Changing a minibinder against glycine cleavage system H protein, one residue at a time

The target, glycine cleavage system H protein from Gammaproteobacteria: MSNLPPQLRYTESHSWVIFEDDVLLVGITDYAQNALGDIVFVESPEDGMHYQQGQQIGMIESVKTGSDIYAPVTGKVVDVNEALINSPELINEDPYSAWIYKILPASKVEIEQLLTAKDYLNLINKN

The starting design, a helical minibinder of 64 residues: QRYRYILRYLSPHQQRIFLEGADALERGRVDLFAEFERRMREAGLPEKALGYFRSLYRVYAAAQ

Modelled complex:
Amino acid sequence: MSNLPPQLRYTESHSWVIFEDDVLLVGITDYAQNALGDIVFVESPEDGMHYQQGQQIGMIESVKTGSDIYAPVTGKVVDVNEALINSPELINEDPYSAWIYKILPASKVEIEQLLTAKDYLNLINKN
Amino acid sequence: QRYRYILRYLSPHQQRIFLEGADALERGRVDLFAEFERRMREAGLPEKALGYFRSLYRVYAAAQ
Repeated sequence: MSNLPPQLRYTESHSWVIFEDDVLLVGITDYAQNALGDIVFVESPEDGMHYQQGQQIGMIESVKTGSDIYAPVTGKVVDVNEALINSPELINEDPYSAWIYKILPASKVEIEQLLTAKDYLNLINKN
Repeated sequence: QRYRYILRYLSPHQQRIFLEGADALERGRVDLFAEFERRMREAGLPEKALGYFRSLYRVYAAAQ
């Protein structure tokens, strides 16, 4: 059963999001890391670059497969988690502590549109 | 199309070394890790490629 912290927001592309200190921390869900298996590489977005909501912003590779990750909101990337360069398995160990990047959102409207844990649970249970 | 994302950051020479190392690990030759890591550093592979290779080692060594 997937762990879904209720304070987080979620996307249909399996990102989790939390608003903290005027920026969003973004990672991938427990469901996503389980589906990927042993993660060996994370391509983070470029620090300082702007992305539009839904734009491909990075990718994750496991020994099994790769998966693109998409920006949850329009905004500017303001930090990337450098620990994932040498320790991508942190995502497997605790996906909700292993944030991948921080993004400064352009507006609050897109944040309000993100899925609750309940809505995300319904999404992953249909599959 | 394995490793396609990391290969984008590598020259053809660097790609050959990386792929040889990855193939060796996949075939169970985890004993060759240090040799390939040294060759990768000598050939100037970026830290993200070395990190990737180390993570492959972690996975395949645990499977031994």

The site on the target centers on strands that present nonpolar Val40, Phe41 and Met59 alongside acidic Glu43, Glu61 and Asp68. Loops add Asp38, Gln56 and Val63, and a largely helical stretch from Ile85 to Glu89 borders the patch. The binder meets this surface mainly with its first and fourth helices.

All the structures here are predictions, and each verdict on binding is computed from them rather than measured. Every candidate makes one change to the working design, meaning the best so far, and is compared with it.

The first candidate makes the change Phe36→Tyr in the binder's third helix, where the phenylalanine has no steady contact with the target. Calculations indicate that this is about neutral toward complex formation. The tyrosine makes no steady contact either, so its added hydroxyl probably has nothing to offer the interface. The working design keeps Phe36.

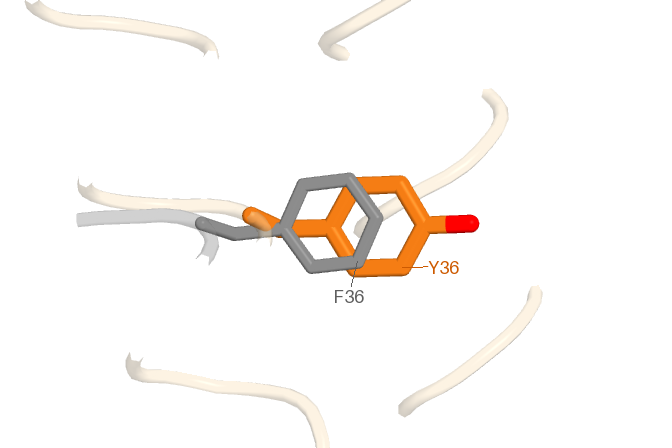
Phe36→Tyr, with the old side chain gray and the new one orange; target residues, blue in these close-ups, are too distant to be drawn here. In every panel, a dashed line is a polar contact in that particular model; a bond that most other predictions lack is treated as absent in the text.

Arg2→Met alters the loop at the start of the binder, where the arginine only grazes the target's Val63. With this change, predicted binding goes up. The methionine brushes Glu61, Val63 and Thr65 of the target, and the binder's Tyr5 gains a hydrogen bond to Gln56. An uncharged, flexible side chain may sit more comfortably beside Val63, although such light contacts explain the gain only in part. Met2 joins the working design.

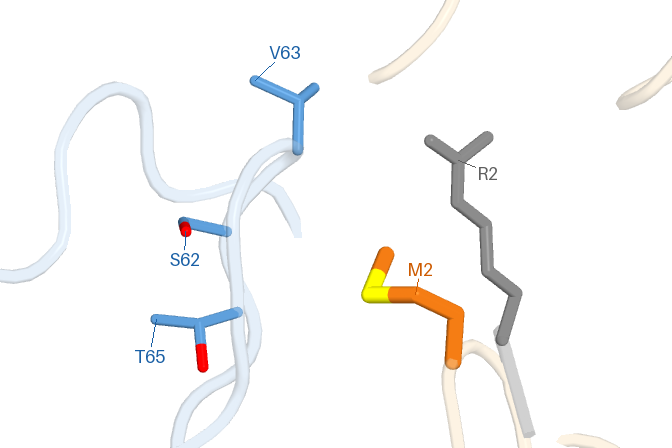
Arg2→Met, with the target's Ser62, Val63 and Thr65.

Arg54→Glu reverses the charge of a fourth-helix residue that hydrogen-bonds to the target's Asn86. Its predicted effect on binding is unfavorable. The candidate has no reliably modelled position on the target, so its contacts cannot be read. The shorter glutamate may fail to reach Asn86, and it brings negative charge toward an already acidic surface. Arg54 stays.

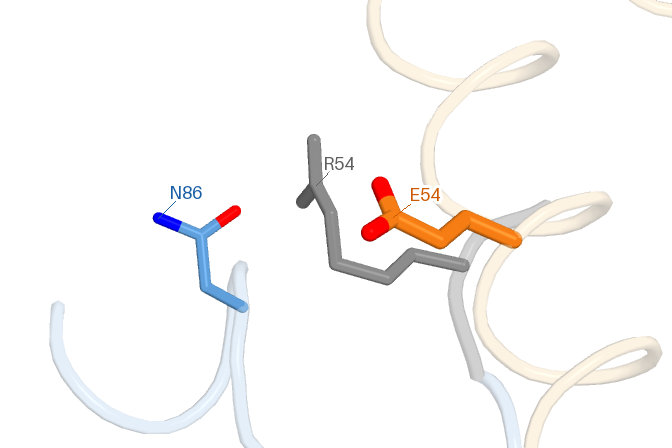
Arg54→Glu, with the target's Asn86.

Farther along that helix, Val59→Asn replaces a binder residue that rests against the target's Asp38 and Val63. Calculations indicate that the change strongly disfavors complex formation. No trustworthy arrangement of the complex emerges. Asparagine is close to valine in size but polar, so the likely cost is the loss of a nonpolar contact with Val63. The binder keeps its valine.

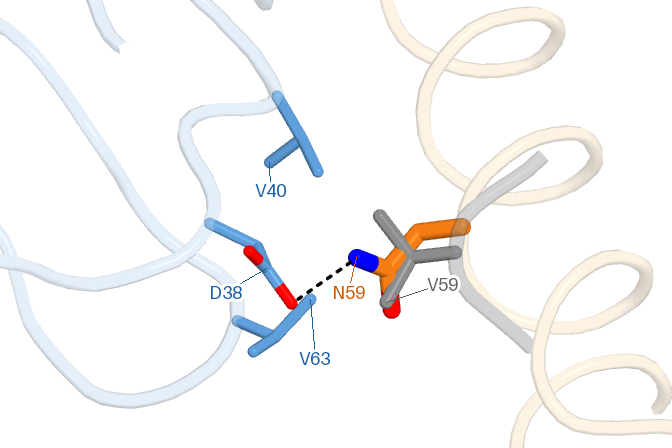
Val59→Asn, with the target's Asp38, Val40 and Val63.

In the first helix, Tyr5→Arg exchanges a ring that lies against the target's Met59 and hydrogen-bonds to Gln56. Here predicted binding rises sharply. The arginine keeps the Met59 contact, leans on Glu43 and forms a salt bridge with it. Arginine plausibly suits this spot because its hydrocarbon stem can cover the methionine while its positive tip reaches the neighboring acid. Arg5 is carried forward.

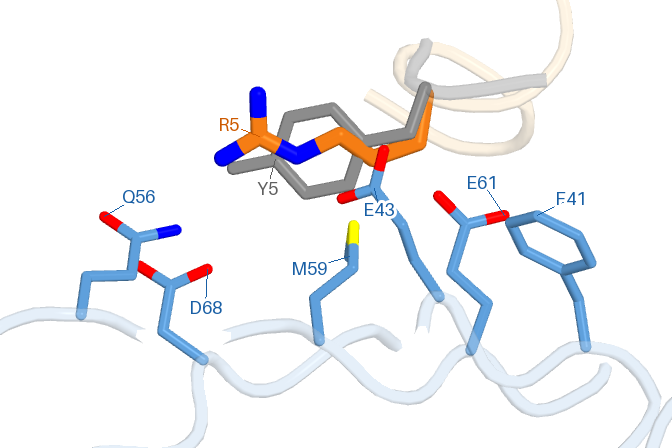
Tyr5→Arg, with target residues including Phe41, Glu43, Gln56 and Met59.

Arg5→Asn revisits the position, replacing the arginine that touches Met59 and pairs with Glu43. The computed effect on binding is unfavorable. Asparagine still meets Met59 and finds a hydrogen bond to Glu61, while the binder's Arg8 takes up a salt bridge with Glu43. These substitutes apparently fall short. Tyrosine and asparagine both offer neutral hydrogen bonds and both trail arginine, which suggests that a positive charge at this position matters. Arg5 remains.

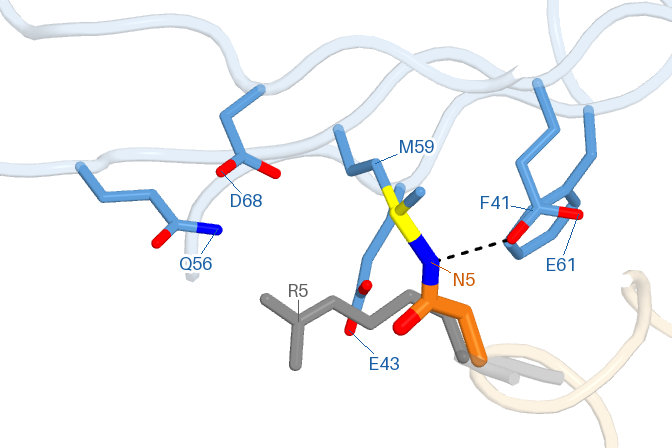
Arg5→Asn, with target residues including Glu43, Met59 and Glu61.

Lys48→Tyr falls in the fourth helix, where the lysine makes only glancing contact with the target's Phe41 and Ile85. According to the calculations, it heavily disfavors complex formation. The tyrosine does settle against Phe41, and Arg8 pairs with Glu43. However, the binder's Arg5 no longer lies against Glu43, Tyr9 loses its hydrogen bond to that residue, and Ser55 leaves the target's Pro88. The bulky ring seems to win its contact by shifting both helices. Lys48 is retained.

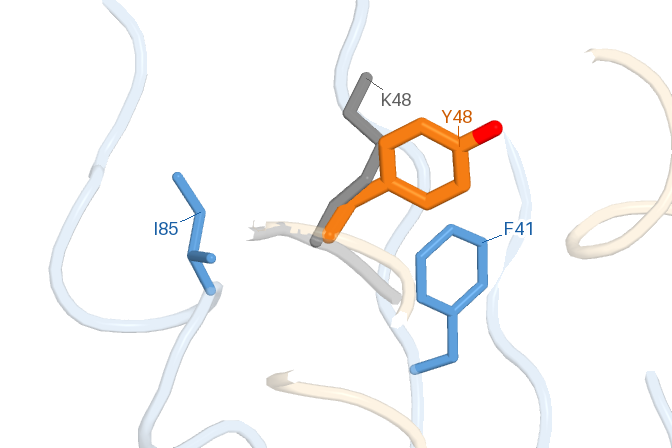
Lys48→Tyr, with the target's Phe41 and Ile85.

Val59→Ile adds a single carbon to the binder residue that sits against Asp38 and Val63. Predicted binding goes down. Isoleucine keeps both partners and Arg5 gains contact with Phe41, but the binder's Leu56 loses the target's Val40, and Arg58 loses a hydrogen bond to the backbone of Ile39. The extra bulk may prop the helix away from the surface. Together with the asparagine result, this suggests a need for something both nonpolar and small, and the valine stays.

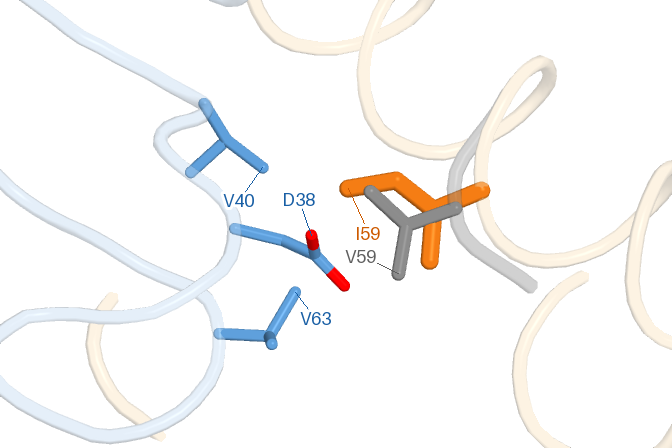
Val59→Ile, with the target's Asp38, Val40 and Val63.

Glu47→Phe puts an aromatic ring in place of a fourth-helix acid that just brushes the target's Ile85. The predicted effect on binding is essentially null. The ring also does no more than brush Ile85. Elsewhere Arg5 gains contact with Phe41, while Arg54 loses its hydrogen bond to Asn86. The position is probably too peripheral for a larger nonpolar group to be buried usefully. The working design is unchanged.

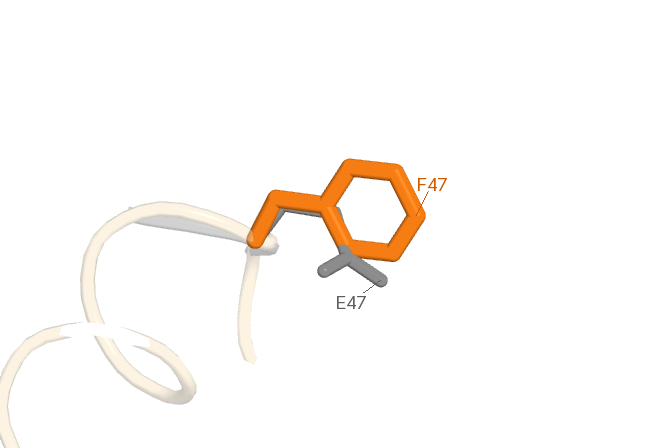
Glu47→Phe, with no target residue near enough to be drawn.

Back in the first helix, Tyr9→Lys replaces a hydrogen-bond partner of the target's Glu43. Calculations indicate that this strongly disfavors complex formation. Although its charge complements the glutamate, the lysine makes no steady contact with the target. The rigid tyrosine ring likely holds its hydroxyl in place, whereas a flexible lysine can drift into solvent. Tyr9 is kept.

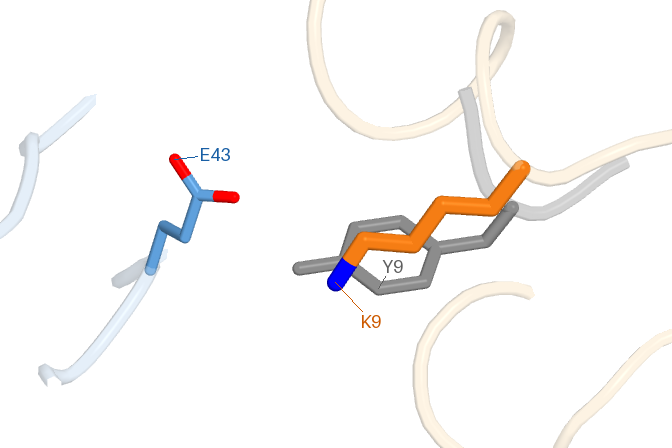
Tyr9→Lys, with the target's Glu43.

Tyr52→Ile changes a fourth-helix residue that lies across the target's Val40, Phe41 and Glu61 and hydrogen-bonds to the last of these. Predicted binding falls steeply, and the binder's placement becomes uncertain. Isoleucine remains nonpolar but lacks the broad ring and the hydroxyl, so it probably cannot serve the greasy patch and the acid together. This one change cannot say which loss matters more. Tyr52 stays.

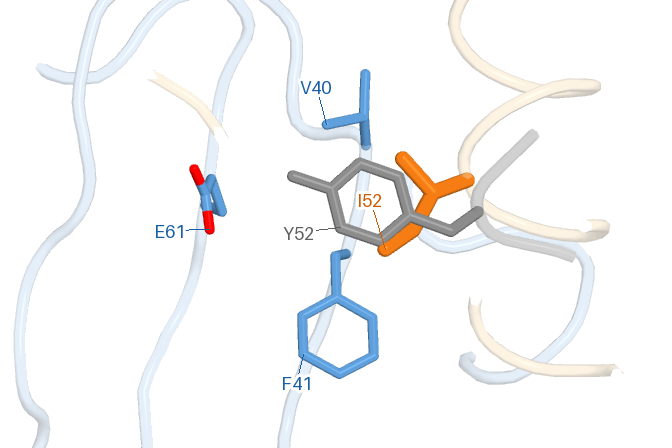
Tyr52→Ile, with the target's Val40, Phe41 and Glu61.

One helical turn along, Ser55→Ile enlarges a binder residue nestled against the target's Val40 and Pro88. The computed effect on binding is highly unfavorable, with no dependable model of the complex. Nonpolar neighbors might seem to invite isoleucine, but the helix probably passes too close to the target here to admit a branched side chain. The serine is retained.

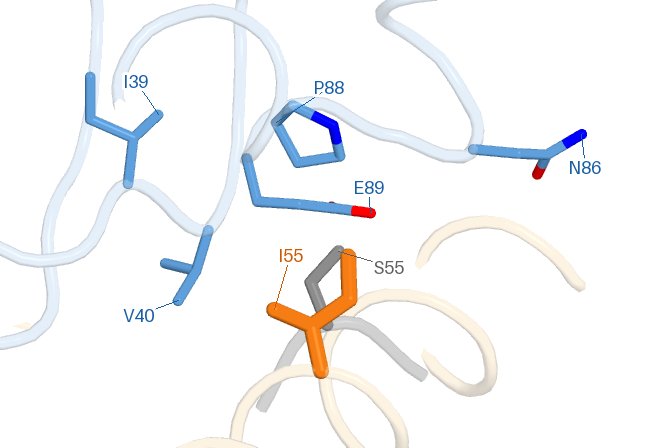
Ser55→Ile, with target residues including Val40, Asn86 and Pro88.

Ser55→His places a flat, polar ring in the same spot beside Val40 and Pro88. Calculations indicate that it too strongly disfavors complex formation, again leaving the binder without a well-defined placement. Two chemically different replacements share a larger size and a similar result, which points to crowding as the likely cause. Ser55 remains in the working design.

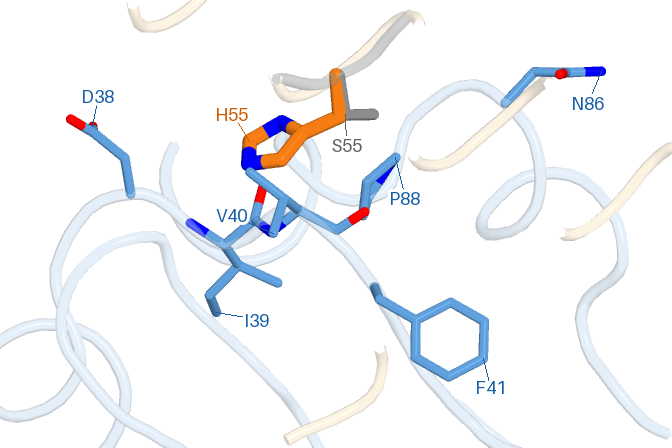
Ser55→His laid onto the earlier design's pose, with target residues including Val40, Phe41 and Pro88.

Arg58→Tyr replaces a fourth-helix residue that lies against the target's Glu89, forms a salt bridge with it and hydrogen-bonds to the backbone of Ile39. Predicted binding drops sharply. The tyrosine holds no steady contact with the target. It has neither the charge to pair with Glu89 nor arginine's several hydrogen-bond donors, which probably accounts for the loss. Arg58 stays.

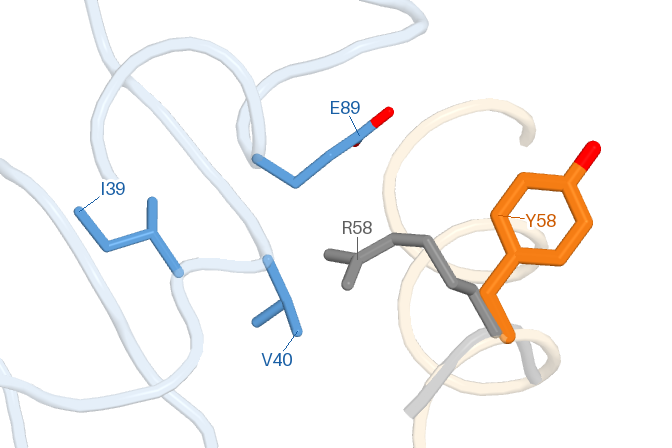
Arg58→Tyr, with the target's Ile39, Val40 and Glu89.

Ile6→Thr makes a first-helix residue that rests on the target's Phe41 smaller and more polar. Its predicted effect on binding is very unfavorable. Threonine keeps Phe41, adds Met59 and hydrogen-bonds to Glu61, yet the binder's Arg5 loses both its close contact and its salt bridge with Glu43, and Tyr9 loses its hydrogen bond there. The helix may shift to satisfy the new hydroxyl, giving up more valuable interactions. Ile6 is kept.

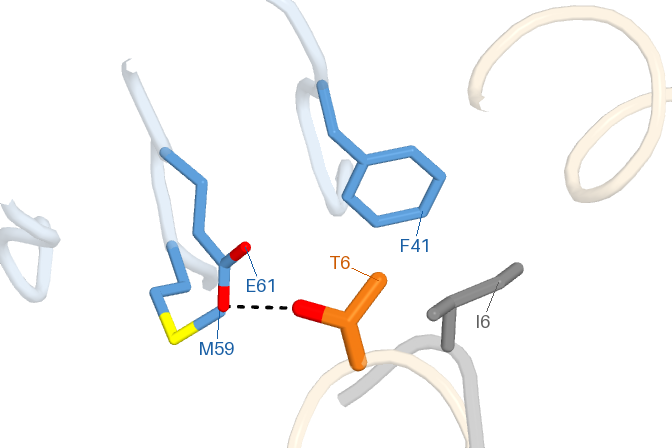
Ile6→Thr, with the target's Phe41, Met59 and Glu61.

Arg41→Leu lies in the binder's third helix, where the arginine has no steady contact with the target. Calculations indicate that it favors complex formation. Leucine makes no steady contact either, but Arg5 gains contact with the target's Phe41. Arg58 trades its backbone hydrogen bond from Ile39 to Asn86 and no longer lies against Glu89, though their salt bridge persists. Any benefit is presumably indirect, perhaps through the packing of the binder's own helices, and the contacts do not settle the cause. Leu41 enters the working design.

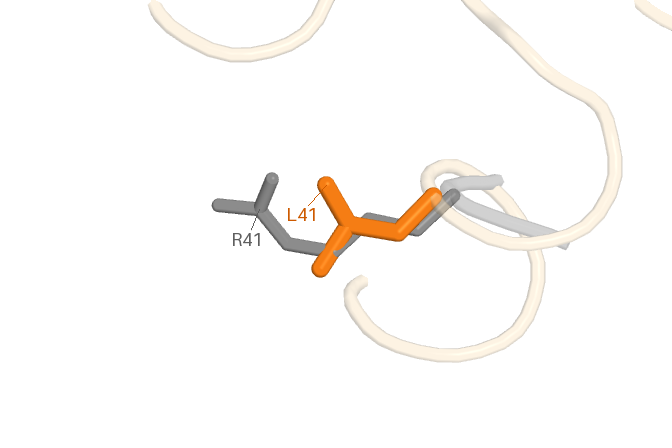
Arg41→Leu, with no target residue close enough to be drawn.

Glu47→Asp shortens the binder's glutamate, which in the current working design hydrogen-bonds to the target's Asn86. Predicted binding stays about level. The aspartate lacks that bond and merely skims Ile85. As with phenylalanine at this position, the result suggests that this edge of the interface contributes little. Glu47 is left in place.

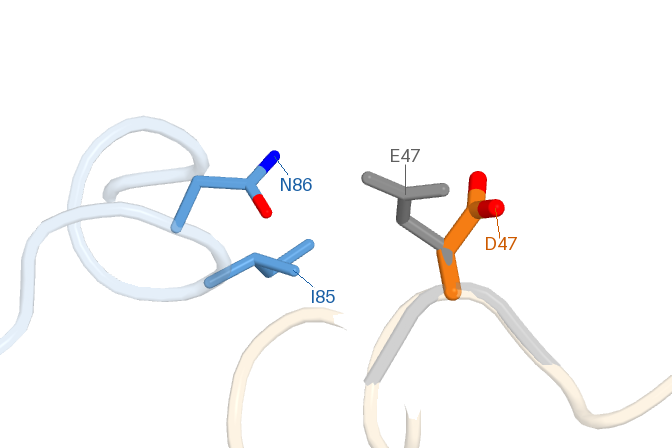
Glu47→Asp, with the target's Ile85 and Asn86.

The best design overall carries Arg2→Met, Tyr5→Arg and Arg41→Leu. It is predicted to bind far better than the starting design, and its interface is modelled with confidence.

Its sequence: QMYRRILRYLSPHQQRIFLEGADALERGRVDLFAEFERRMLEAGLPEKALGYFRSLYRVYAAAQ

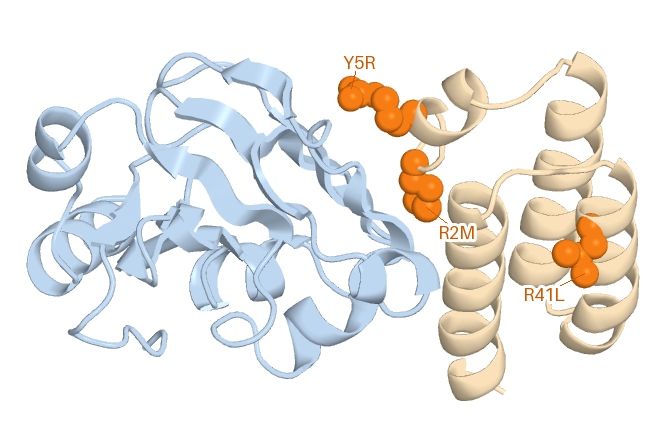
The whole final complex, with the target pale blue, the binder pale orange and the side chains that differ from the start as orange spheres.

For this target, the predictions favor a binder that covers the nonpolar patch of Val40, Phe41 and Met59 while pairing with the acids around it. On the binder's first helix, that means arginine at position 5 and tyrosine at 9 to engage Glu43, with nonpolar isoleucine at 6 against Phe41. On the fourth, it means tyrosine at 52 spanning the patch and Glu61, arginines at 54 and 58 toward Asn86 and Glu89, a very small residue at 55 and compact valine at 59. Methionine at 2 and leucine at 41 are favored for less evident reasons, while positions 36 and 47 tolerate the replacements tried.

The predictions argue against added bulk at binder positions 48, 55 and 59, polar replacements at 6 and 59, an acid at 54, and giving up the arginines at 5 and 58 or the tyrosines at 9 and 52. They also caution against judging a side chain by its own new contacts, especially when the binder loosens its hold on the target's Glu43 to make them.